# Mutations in a nanobody designed against YbgF

Target, the bacterial Tol-pal system protein YbgF (possibly a single domain): MSACATLPPSARQQGLEDRVALLEKKLQEISAQVEKNRAGVQDQEARINEQRALLDHQIAEKVTSEPPKPVFDPSPGLRTGSATPAAIYREAFGNYASGRFQQAVRGFQAFLERYPDNSYAPNARFWLGESHYALEEFPQALKEFDFLAGMQPPSEKVPESLARMATILNRMQDHARARETAEFLLKTYPESAAAQTLRQSMPELRTP

Starting nanobody: EVQLVESGGGLVQAGGSLRLSCVASGITLGSFGNAWYRQPPGNERDWVATIRLVGTNYADSVKGRFTVSRDNAKNTLYLQMNSLEPEDTATYYCWDEKNNIWGQGTLVTVSS

In silico complex, binder last:
Amino acid sequence: MSACATLPPSARQQGLEDRVALLEKKLQEISAQVEKNRAGVQDQEARINEQRALLDHQIAEKVTSEPPKPVFDPSPGLRTGSATPAAIYREAFGNYASGRFQQAVRGFQAFLERYPDNSYAPNARFWLGESHYALEEFPQALKEFDFLAGMQPPSEKVPESLARMATILNRMQDHARARETAEFLLKTYPESAAAQTLRQSMPELRTP
Amino acid sequence: EVQLVESGGGLVQAGGSLRLSCVASGITLGSFGNAWYRQPPGNERDWVATIRLVGTNYADSVKGRFTVSRDNAKNTLYLQMNSLEPEDTATYYCWDEKNNIWGQGTLVTVSS
């Protein structure tokens, strides 16, 4: 302190400039690490979704076949095949897993339109919501997750849907409803993986 | 105080229609799910219909005949019941998911 206080003004300015340069270098290093971590998190999320999707795919092959409902065809020459519910679901999910989200949306919509009462309809609706979310179509994603959350009997996908709804509501700047949705998830499904993940990422929701 | 009050029940002949209302006070409907349940005489309470943020769901036994709706300006949940059958005879209850609060019920009797 004393040595710095007795220095000429130009020497004090140089010391400050050196300190600023060091801080700028550290900020650049921190920014690069944040970017690397963000990319790593996105990669881990993609792997988790792939693993969940592979499990869902294995279960979907055991889905009971149902007669298809008539599908309106507004385009001459465009036809829906006679594919089984499992085949339609598998193709739609393959499109999702490959990042072809527009095709995934169309595939899951076709599944839900033709097989609305299939035991795998809640799973199809979940991935439809995920496909809309990946396309940043937040109102459409919110609609699908909310529909799923209200289904009776409750689907095993409800906790994950509530977590996504909270995320979407935050991105839509509806922070009040996002918080209410997150708190409802924690209260109603405290043992779910979605609730545990939420607690780790939002410490302010850990209540005594 | 917080409460849900159902109204609109009564006696109606088979094939007829009724519209039930559930007025909330002390809370605001529409943040989460609101639902109609019914309890037939001597039986357990059965789910009928749910309205949530953007979607509605119905029990199979009432699909196409019943419509649930919500009017935020009036803070009121509705159940439009068409093509009523004697099996629809029950006390109908309104439910709020967020607060887990029930109304006192309104009796619907459908005669043949």

The site is mostly helical. In the starting design, the binder's CDR2 lies against the target's L142–G150 stretch and R177, with a salt bridge from binder R52 to target D146. CDR1 and CDR3 meet the helix bearing E180 and F184, and framework residue W47 touches target Q152.

Numbering is sequential along each chain, so residues up to 112 here are the binder's, and those from 142 onward are the target's. All structures and outcomes are computed, and no binding was measured.

## 1. N to Q at position 57

Given N to Q at position 57, the variant is expected to surpass the starting design in binding. N57 rests on target F147 and hydrogen bonds to the G150 backbone. The longer Q57 keeps only the F147 contact, so the contacts do not explain the gain. Q57 is carried forward.

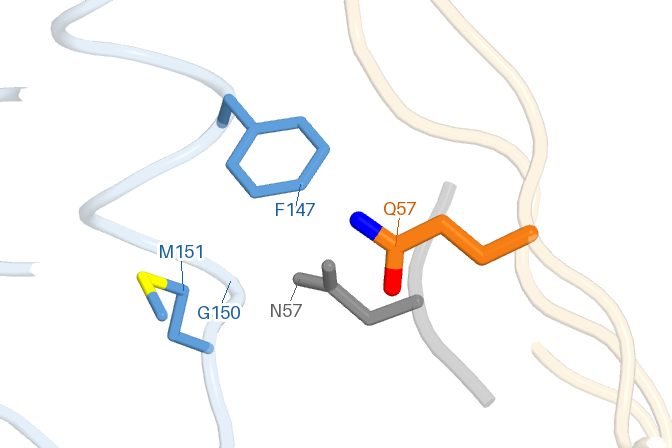
N to Q at position 57 near F147, G150 and M151, with the old side chain gray, the new one orange and target residues blue. Each close-up shows one of several predicted models, with close polar atoms joined by dashes; a bond that most other predictions lack is treated as absent in the text.

## 2. E to G at position 97

For E to G at position 97, predicted binding is much lower than for the best design so far. E97 in CDR3 lies against target F184, and without it the binder cannot be placed reliably. Glycine removes that packing and may also loosen the loop.

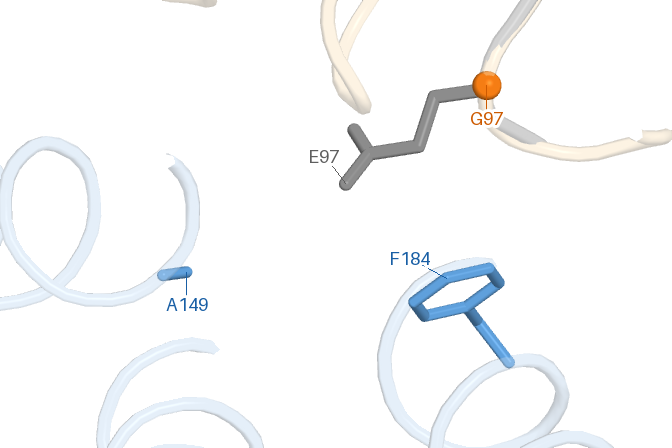
E to G at position 97, laid onto the earlier pose, with target A149 and F184.

## 3. R to K at position 52 and K to R at position 98

Introducing R to K at position 52 and K to R at position 98 is predicted to lower binding sharply. R52 and K98 form salt bridges with target D146 and E180, respectively. Both mutations conserve charge, yet no dependable binding mode emerges. Their effects cannot be separated.

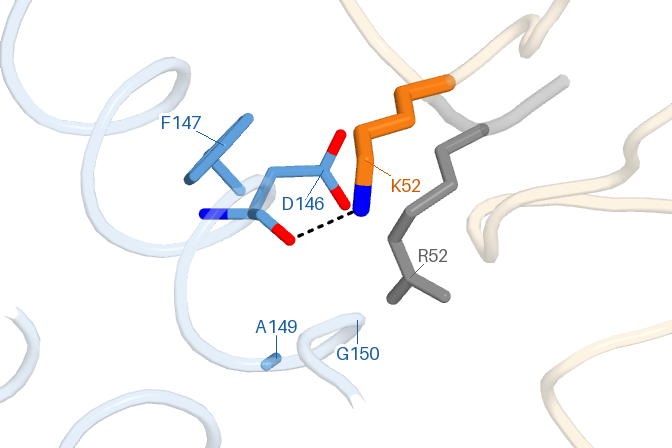
R to K at position 52, with target D146, F147, A149 and G150.

## 4. F to V at position 32 and G to N at position 55

With F to V at position 32 and G to N at position 55, the computed outcome is positive for binding. F32 covers target E180, T181 and F184, whereas the smaller V32 reaches only F184. G55 merely grazes D146, but N55 hydrogen bonds to D146 and the K143 backbone and rests on F147. This polar network is a plausible source of the gain, though the variant isolates neither mutation. Both are retained.

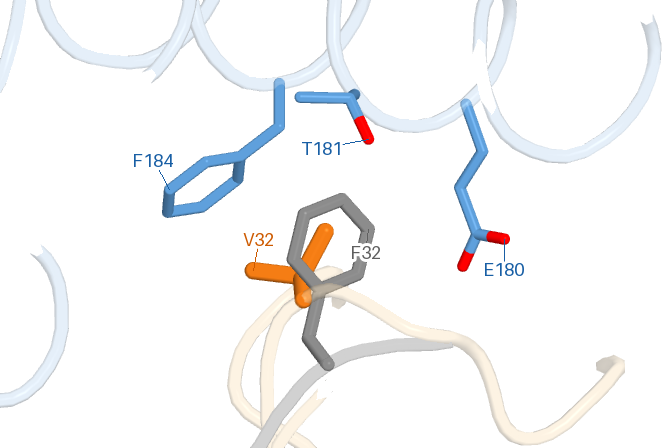
F to V at position 32, with target E180, T181 and F184.

## 5. R to K at position 52 and N to D at position 55

Given R to K at position 52 and N to D at position 55, expected binding falls far short of the best design so far. The model no longer settles on a pose. Aspartate lacks the side-chain hydrogen bond donor of N55 and may repel target D146. However, K52, which alters the salt bridge partner of D146, could also be responsible.

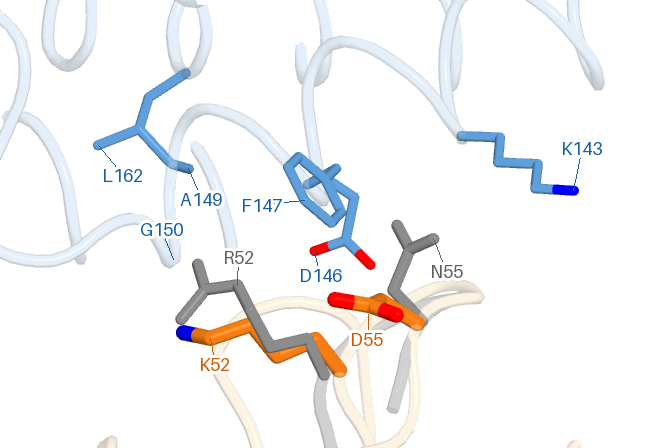
R to K at position 52 and N to D at position 55, near target K143, D146, F147 and G150.

## 6. G to K at position 30 and E to D at position 97

For G to K at position 30 and E to D at position 97, modelled binding is much lower. G30 only skims target E180, while E97 packs against F184, and the variant's placement is uncertain. As in variant 2, shortening residue 97 may cost that packing, although K30 could contribute.

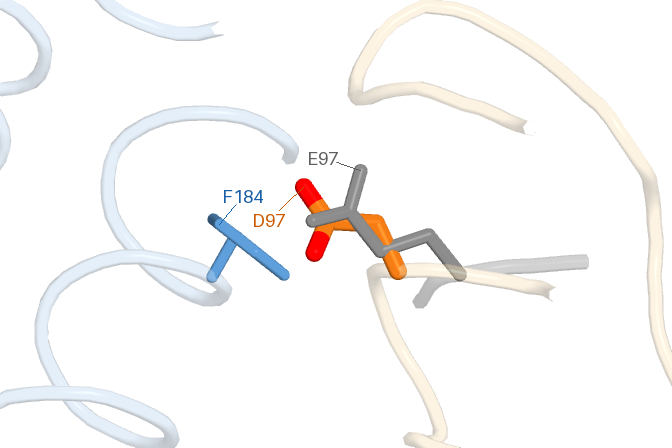
E to D at position 97, with target F184.

## 7. R to S at position 52 and Q to S at position 57

Introducing R to S at position 52 and Q to S at position 57 is expected to weaken binding greatly. S52 hydrogen bonds to target D146 but loses the salt bridge and the contacts with A149 and G150. S57 gives up the light contacts of Q57 with F147, G150 and M151. E97 also leaves F184, and a new salt bridge from K98 to E183 evidently does not compensate. Either serine could account for the decline.

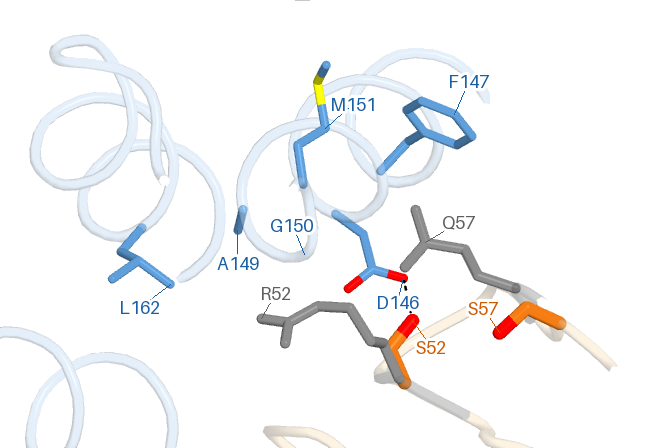
R to S at position 52 and Q to S at position 57, near target D146, F147, G150 and M151.

## 8. R to G at position 52

With R to G at position 52, the computed outcome is strongly positive for binding. The salt bridge disappears, and G52 only brushes target D146. Meanwhile, Q57 gains a hydrogen bond to the F147 backbone and packs against G150, and W47 meets Q152.

Removing the side chain may let CDR2 seat more closely. Lysine would keep much of the bulk, and the small serine was tried only together with the loss of Q57. G52 is carried forward.

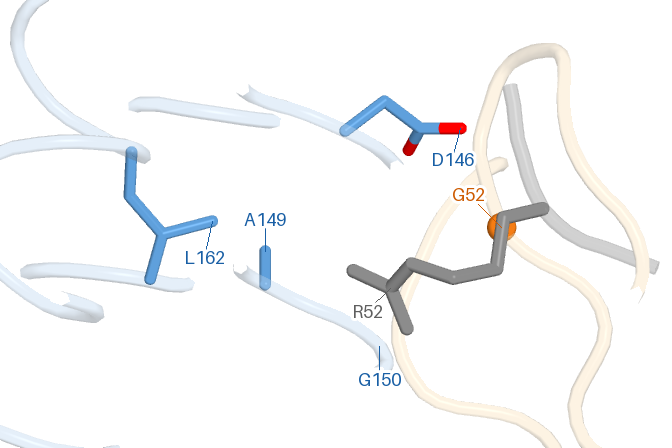
R to G at position 52, with target D146, A149, G150 and L162.

## 9. G to R at position 33

Given G to R at position 33, the variant is expected to bind less well than the best design so far. G33 in CDR1 lightly touches target F184. R33 instead forms a salt bridge with D146 and contacts A149, much as R52 once did. K98 pairs with E180, but E97 loses T188. Arginine may be crowding the space cleared in variant 8.

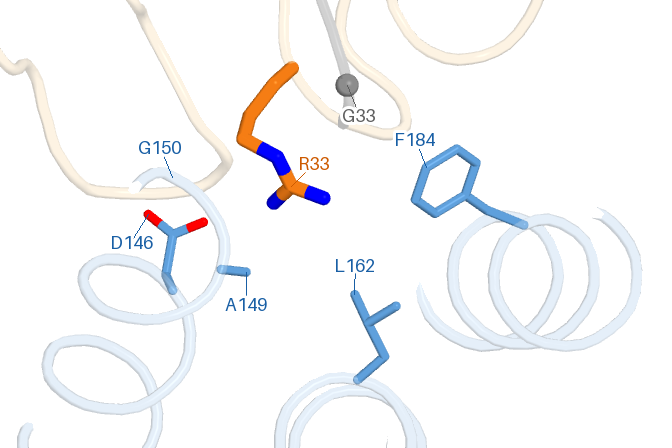
G to R at position 33, near target D146, A149 and F184.

## 10. S to R at position 31 and G to R at position 33

For S to R at position 31 and G to R at position 33, predicted binding is far lower. R31 lies against target E180 without the hydrogen bond that S31 makes, and R33 again pairs with D146. L53 loses its hydrophobic contacts with L142 and L169, and E97 loses T188. The two large side chains may displace the neighbouring loops.

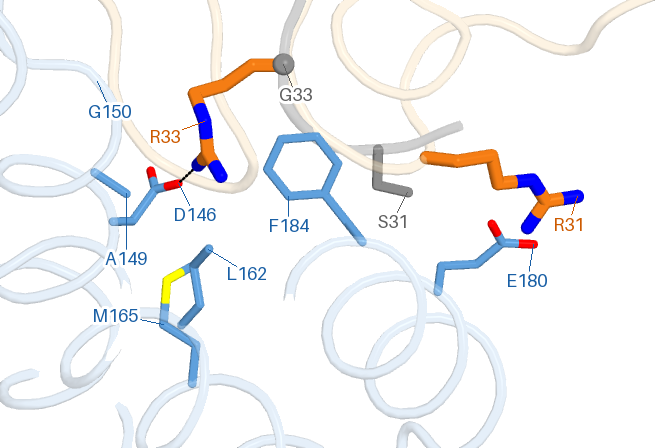
S to R at position 31 and G to R at position 33, near target D146, A149, E180 and F184.

## 11. S to R at position 31

Introducing S to R at position 31 alone is predicted to lower binding. A salt bridge and packing with target E180 replace the serine's hydrogen bond. The contacts offer no clear cause, though immobilizing a long, flexible side chain may cost more than the charge pair returns.

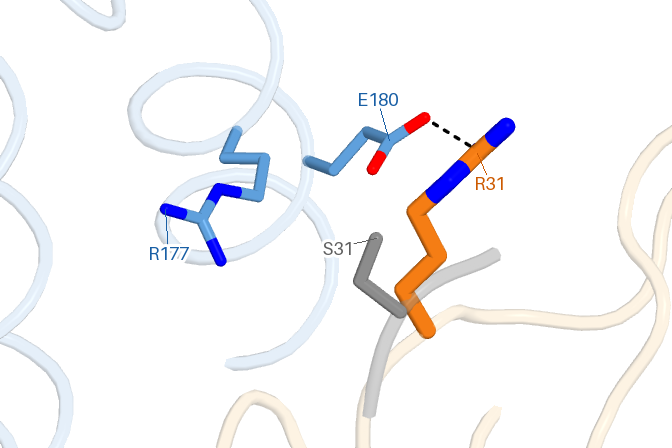
S to R at position 31, with target R177 and E180.

## 12. N to T at position 99

With N to T at position 99, the computed outcome is negative for binding. N99 makes marginal contact with target K187, and T99 has no consistent partner. The Q57–G150 and E97–T188 packing is also lost, suggesting that the branched threonine alters CDR3 and shifts the binder.

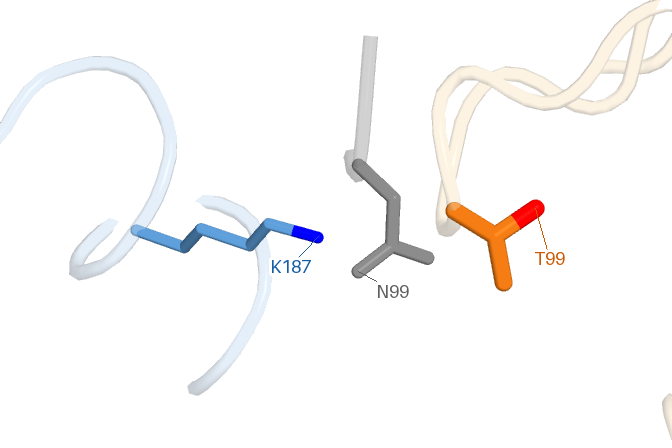
N to T at position 99, with target K187.

## 13. G to P at position 30 and G to R at position 33

Given G to P at position 30 and G to R at position 33, expected binding falls short of the best design so far. P30 loses the glycine's faint contact with target E180, while R33 engages D146 and A149. V32 moves from F184 to R177 and E180, L53 loses M165, and E97 loses T188. R33 alone is also unfavorable, so the proline's role is unclear.

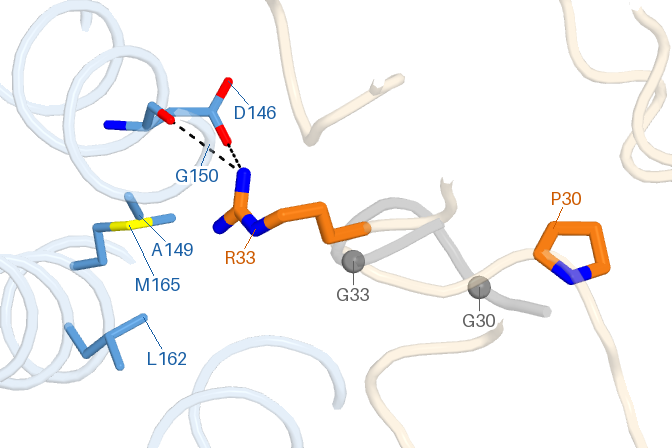
G to P at position 30 and G to R at position 33, with the old binder laid onto the new pose, near target D146, A149 and M165.

## 14. Q to N at position 57

For Q to N at position 57, modelled binding is lower. Q57 now packs against both target F147 and G150 and hydrogen bonds to their backbones. The shorter N57 keeps only the bond to F147 and the packing on G150. Together with variant 1, this suggests that glutamine's extra reach suits the site.

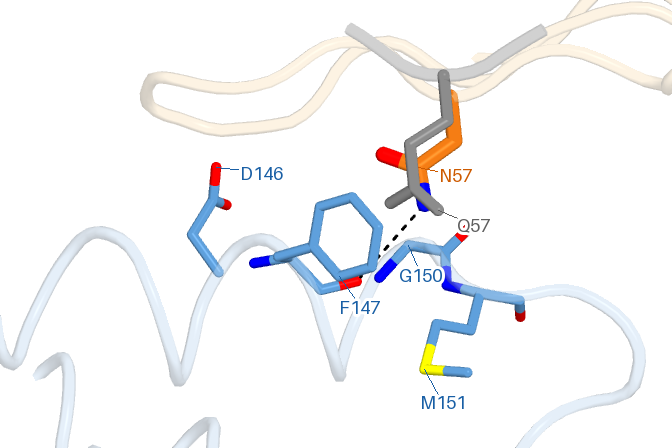
Q to N at position 57, with target D146, F147, G150 and M151.

## 15. N to G at position 55

Introducing N to G at position 55 is expected to reduce binding substantially. G55 retains a backbone hydrogen bond to target D146 but loses the other bonds to K143 and D146, along with the packing on D146 and F147. This reversal isolates the asparagine's value in the current design, while the contribution of V32 remains unresolved.

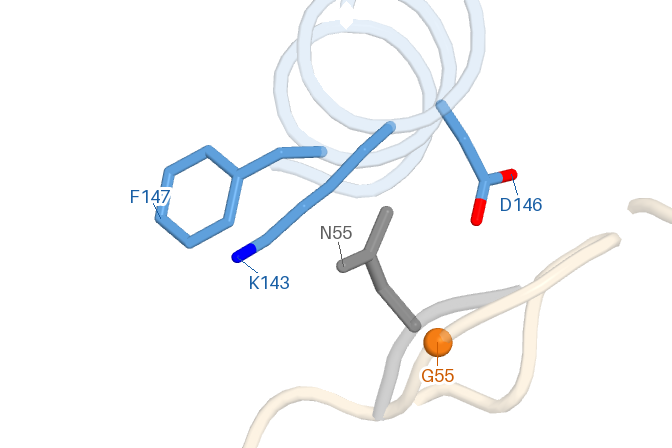
N to G at position 55, with target K143, D146 and F147.

## Final design and target preferences

Variant 8 is the best overall, with a confidently modelled interface and far better predicted binding than the start. It carries F to V at position 32, R to G at 52, G to N at 55 and N to Q at 57.

Final sequence: EVQLVESGGGLVQAGGSLRLSCVASGITLGSVGNAWYRQPPGNERDWVATIGLVNTQYADSVKGRFTVSRDNAKNTLYLQMNSLEPEDTATYYCWDEKNNIWGQGTLVTVSS

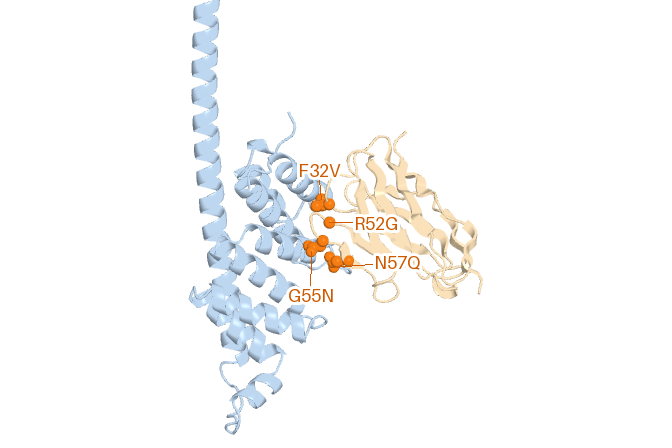
The final complex, with the target pale blue, the binder pale orange and side chains that differ from the start as orange spheres.

The predictions favor a close-fitting CDR2, with glycine at position 52, asparagine at 55 to hydrogen bond with target K143 and D146, and glutamine at 57 to span F147 and G150. L53 and V54, neither of them varied, offer backbone hydrogen bonds to D146, and L53 sits against the hydrophobic L142, M165 and L169.

On the other side of the site, V32, E97 and K98 pack around target F184. The predictions favor keeping the long glutamate at 97, the small serine at 31 that bonds to E180, glycine at 33 and asparagine at 99. They disfavor shortening residues 55, 57 or 97, and placing arginine at 31, 33 or 52. Although D146 and E180 are acidic, the modelled site rewards close packing and neutral hydrogen bonds over added salt bridges.